Fitting a helical minibinder to the ribonuclease P protein

This site on the protein component of ribonuclease P posed a mixed chemical problem: aromatic and aliphatic side chains lay among lysines and arginines. A partner had to cover the nonpolar surface while leaving those charges paired or in water. All structures and outcomes here came from comparing computed models, and none was measured.

Target: MLSKQFKLDLRSDKNFFYNCKKKHLQEFSVFYKKHTKDGLKIAIIVPKKTVKLATDRNRIKRIFYSVIEKLPEGIKNKNINVVIVVNKADIKEKDLNLIKTIEGSLVEITV

Starting binder: SPEEEDAPREGESPEEHRFRRAHNRIIRTATRMVREGGMTSSARDVRIFRRMARRVLLEDAGISEADARDMLINLTAIFEVLAEIAEEEAAAQ

The 93-residue binder initially set helix 2 against target F17, Y18 and N19, and helix 4 across target F17, F31 and I45. Each design was made from, and compared with, the best so far, called the parent sequence.

1. The E84D variant was predicted to keep its affinity. The helix 4 glutamate had hydrogen-bonded to the backbone of target K48, whereas the shorter aspartate only grazed P47 and K48. That bond apparently mattered little, and the swap was not retained.

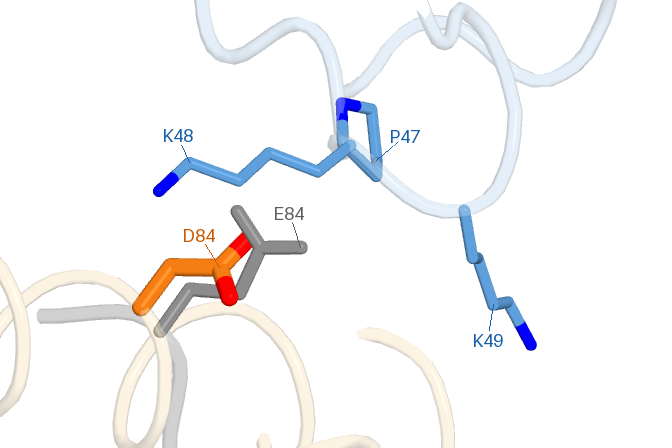
Binder swap E84D, with the old side chain gray, the new one orange, and target P47, K48 and K49 blue. Dashes in these pictures mark polar contacts in a single prediction; the text follows the consensus of the predictions, so the two can differ.

2. S42Y/E80D was likely a wash, according to the models. Loop residue Y42 rested on target K49, and D80 in helix 4 formed a salt bridge with it. Binder R20 and N24 lost hydrogen bonds to target N19, perhaps cancelling the benefit. The parent sequence stood.

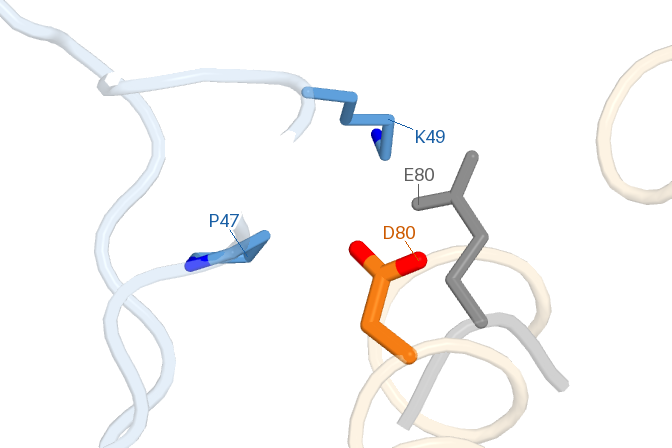
E80D with target P47 and K49.

3. With R20S/V81M, binding was predicted to be severely compromised. R20 in helix 2 had hydrogen-bonded to target N19, and V81 in helix 4 had nestled against target F17 and I45. The discarded variant could not be placed reliably, so neither swap could be singled out.

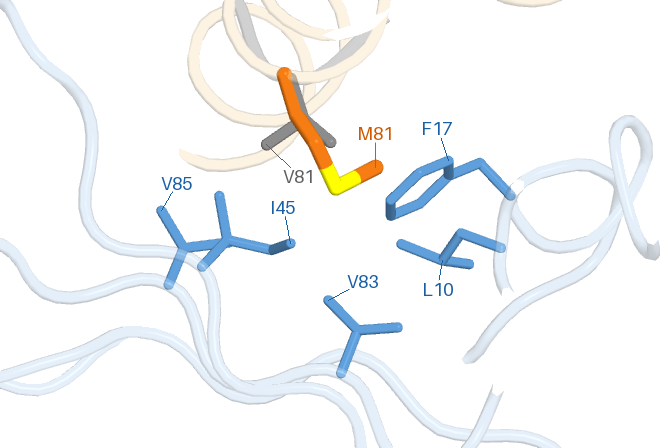
V81M laid onto the earlier pose, with target L10, F17, I45, V83 and V85.

4. The H23W variant roughly held its computed affinity and was set aside. In helix 2, tryptophan preserved histidine's hydrogen bond to the target F17 backbone, lost the one to K22 and reached F31. The binder shifted and shed some helix 4 packing, possibly an even trade.

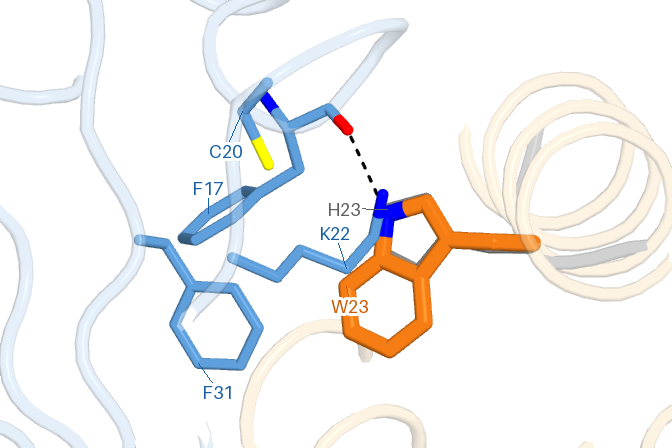
H23W with target F17, C20, K22 and F31, the old binder laid onto the new pose.

5. S1N/E80Y was a predicted improvement and became the parent sequence. Position 1 made no lasting contact in either form. E80 had only brushed target K49, but tyrosine lay against I45, P47 and V85, suggesting that covering this nonpolar patch helped. The binder shifted, bringing its H23 onto target Y18 and its S41 onto target P47.

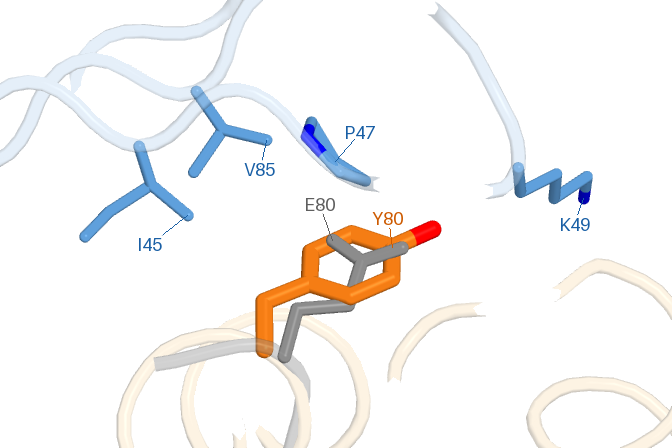
E80Y with target I45, P47, K49 and V85, the old binder laid onto the new pose.

6. Binding was expected to suffer with E87R, which was dropped. The helix 4 glutamate had formed a salt bridge with target K48, while arginine found no steady partner and the pose moved. A positive charge probably suited this basic edge poorly.

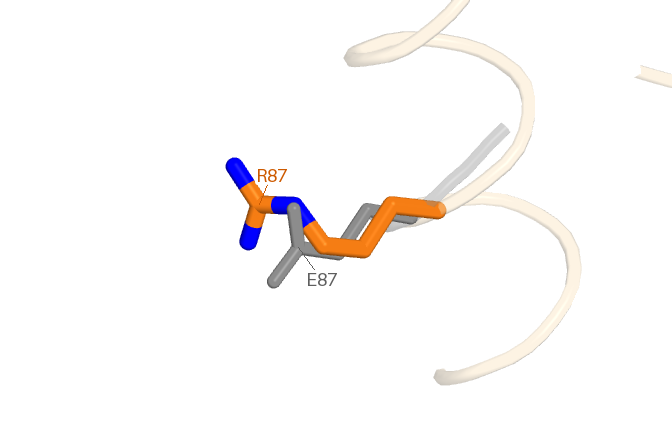
E87R, the old binder laid onto the new pose, with no target residue near enough to draw.

7. The R9K variant kept its modelled affinity, leaving the parent sequence unchanged. Both cationic side chains merely skimmed target N15 from a binder loop, so little seemed at stake.

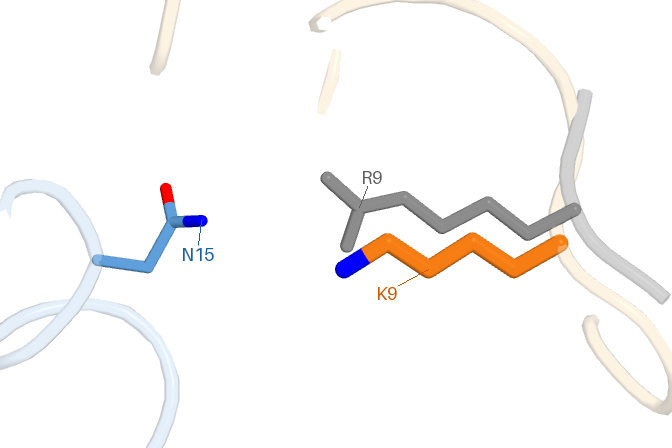
R9K with target N15.

8. F19K/S42D emerged as a computed improvement and was carried forward. Position 19 in helix 2 gave up a faint contact with target Y18, and position 42 stayed at the fringe of target K48 and K49. Aspartate may have attracted those lysines, and binder N74 gained a hydrogen bond to target K22, but neither swap was tested alone.

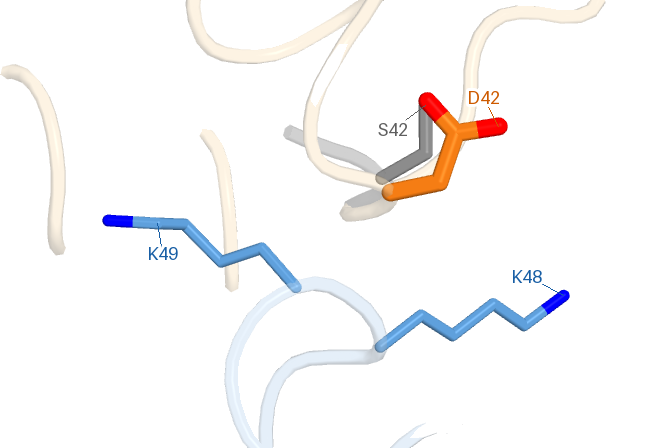
S42D with target K48 and K49.

9. G37A/Y80I was predicted to weaken binding and was rejected. Position 37 in helix 2 remained off the interface. Y80 had spanned target I45, P47, K49 and V85, whereas isoleucine reached only P47 in a shifted pose. A compact, branched side chain probably could not replace the broad ring.

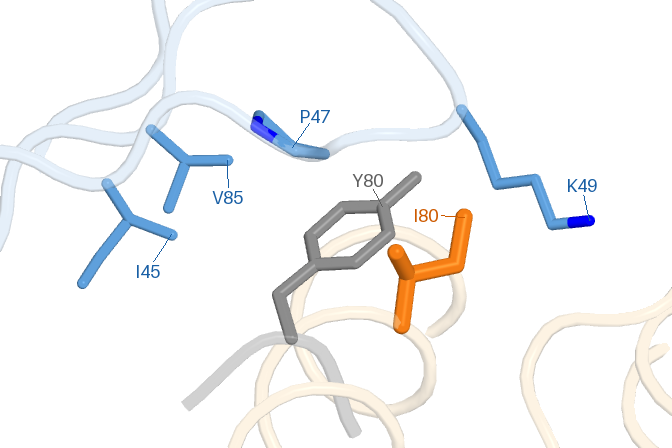
Y80I with target I45, P47, K49 and V85.

10. The N74Y/Y80F variant lost predicted affinity and was not kept. In helix 4, Y74 leaned on target K22 and F31 but lacked asparagine's hydrogen bond to K22. As the binder moved, its F80 retained target P47 and K49 but left I45 and V85. Bulk at position 74 may have displaced the helix, though the pairing left this uncertain.

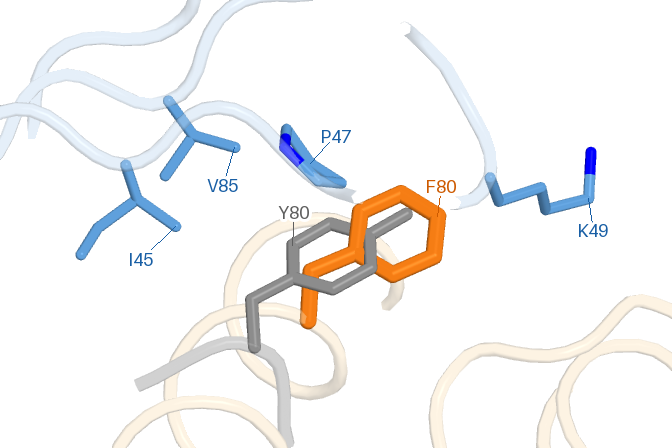
Y80F with target I45, P47, K49 and V85.

11. A77S/E87Q, both in helix 4, was a modelled setback and was discarded. Alanine had touched target F17 and F31; serine kept F31 but exchanged F17 for V85. Glutamine lost E87's glancing approach to target K48 and R57. Either added polarity against the rings or the missing charge could have been responsible.

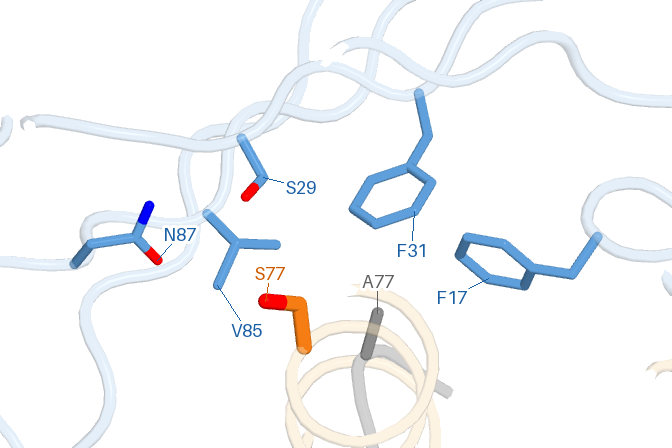
A77S with target F17, S29, F31, V85 and N87.

12. With D70S, binding was expected to be compromised, so the parent sequence stayed. The helix 4 aspartate had paired with target K22, and serine made no stable contact. The pose changed and binder S41 lost its backbone bond to target K48, suggesting that the salt bridge helped position the whole binder.

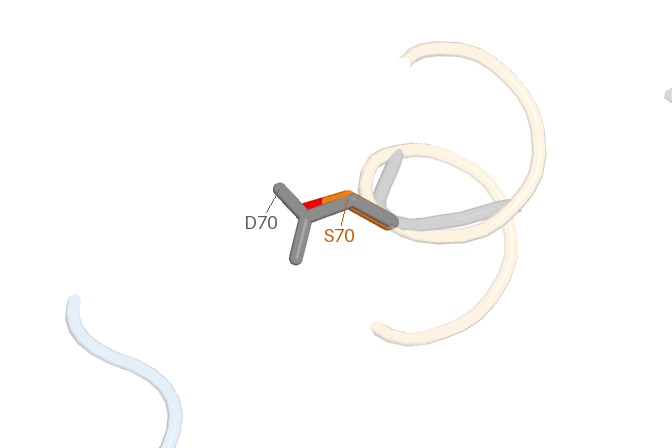
D70S, the old binder laid onto the new pose, with no target residue within drawing range.

13. The A43M/E84G variant showed a large loss of computed affinity and was abandoned. Position 43 in helix 3 scarcely met target K49 either way. E84 had lain against target L10 and I45 and paired with K61, while glycine only grazed I45. Losing that side chain, along with glycine's low helix propensity, offered the likelier explanation.

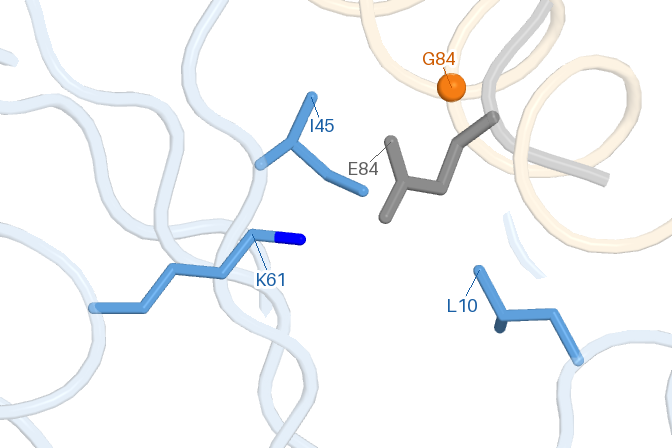
E84G with target L10, I45 and K61.

14. E84D was a predicted improvement and entered the parent sequence. Aspartate gave up target L10 but kept I45 and the K61 salt bridge, and binder E88 also paired with K61. The same swap had been neutral in design 1, where position 84 faced target K48, so its value seemed to depend on the pose.

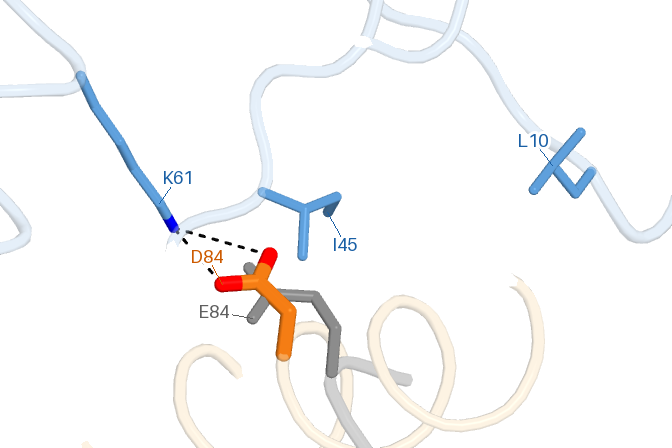
E84D with target L10, I45 and K61.

15. N24R/N74S was predicted to impair binding greatly and was dropped. Position 24 in helix 2 had no steady contact before or after. N74 had packed against and hydrogen-bonded to both target F17, through its backbone, and K22. Serine kept only the K22 bond, which plausibly accounted for the loss.

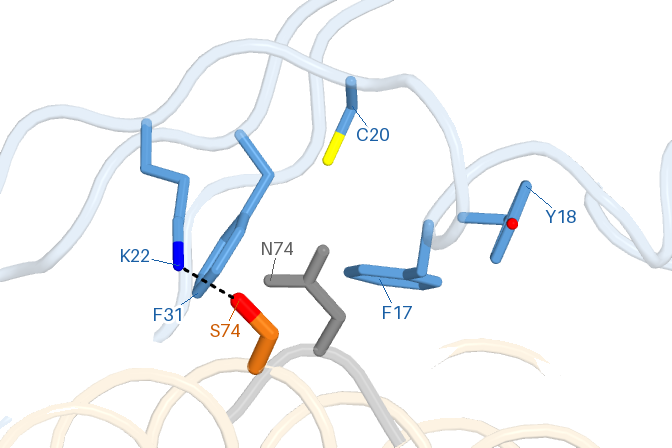
N74S with target F17, Y18, C20, K22 and F31.

16. The I78A variant gained modelled affinity and was adopted. Both side chains met target F17 from helix 4, but with alanine present, binder N74 added a hydrogen bond to the backbone of target C20. Less bulk may have let the helix settle more snugly.

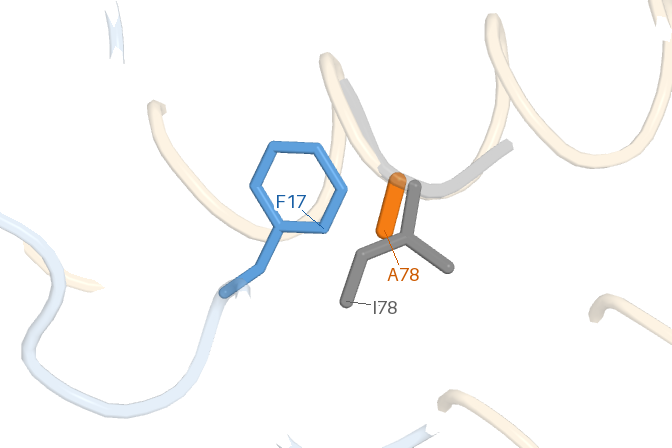
I78A with target F17.

17. K19F/Y80F was computed to be a wash and was not taken up. The restored F19 rested on target Y18, and F80 matched tyrosine's contacts with target P47, K49 and V85. Unless the swaps offset each other, the ring mattered more than its hydroxyl.

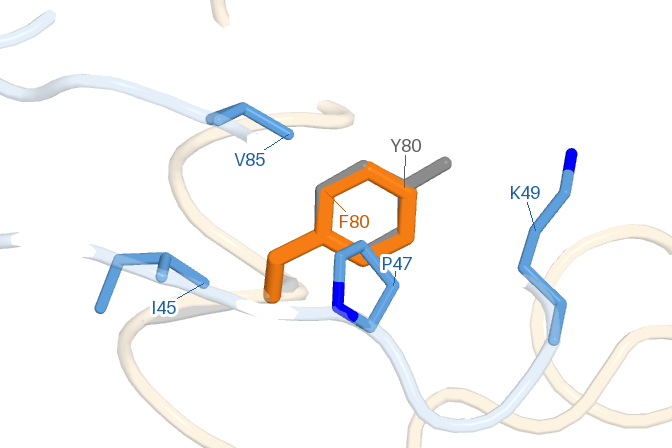
Y80F with target I45, P47, K49 and V85.

18. With E89S, predicted binding was essentially untouched, and the parent sequence remained. Serine lost the glutamate's salt bridge to target R11. This pair, near the end of helix 4, was perhaps too exposed to water to contribute much.

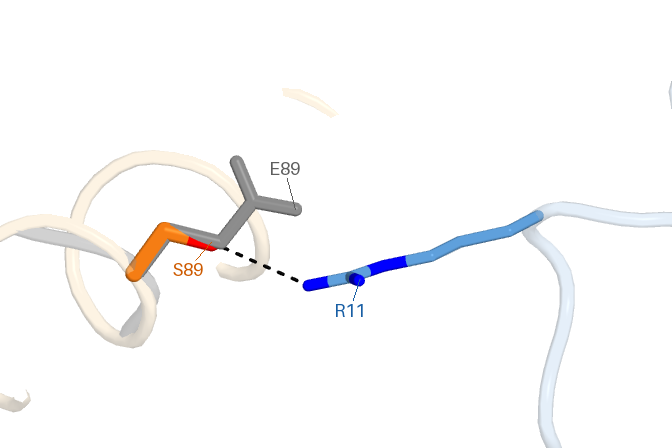
E89S with target R11.

The best sequence was design 16, which carried S1N/F19K/S42D/I78A/E80Y/E84D. It had a confidently modelled interface and was predicted to bind far better than the start.

Final binder: NPEEEDAPREGESPEEHRKRRAHNRIIRTATRMVREGGMTSDARDVRIFRRMARRVLLEDAGISEADARDMLINLTAAFYVLADIAEEEAAAQ

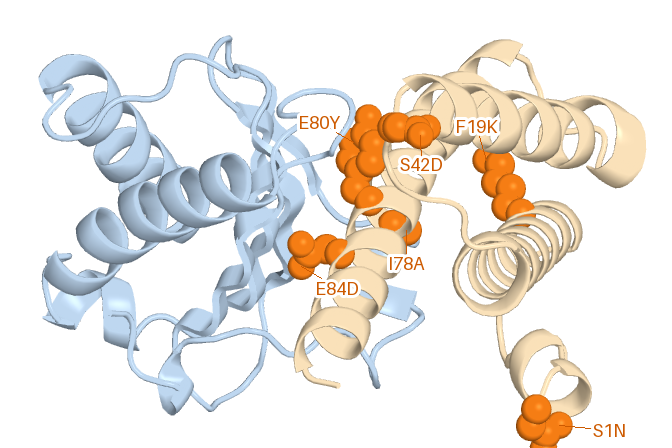
The final complex, with the target pale blue, the binder pale orange and the side chains changed from the start as orange spheres.

The predictions favored an interface carried by binder helix 4. Its nonpolar center placed small residues, A77 and A78, against target F17, with V81 reaching target L10 and I45 and an aromatic ring at position 80 covering target P47, K49 and V85. Around that center, they favored asparagine at binder position 74 for hydrogen bonds to the target backbone and K22, and acids at 70, 84 and 87 facing target K22, K61 and R57, respectively. Binder positions 9 and 89 tolerated the swaps tried.

They also favored a pose holding binder H23 on target Y18 and binder S41 against target P47 and K48, contacts that weaker designs repeatedly lost. The clearest things to avoid in the binder were removing the charge at 70 and reversing it at 87. Paired swaps argued, less directly, against tyrosine or serine at 74, serine at 77, isoleucine at 80, methionine at 81 and glycine at 84.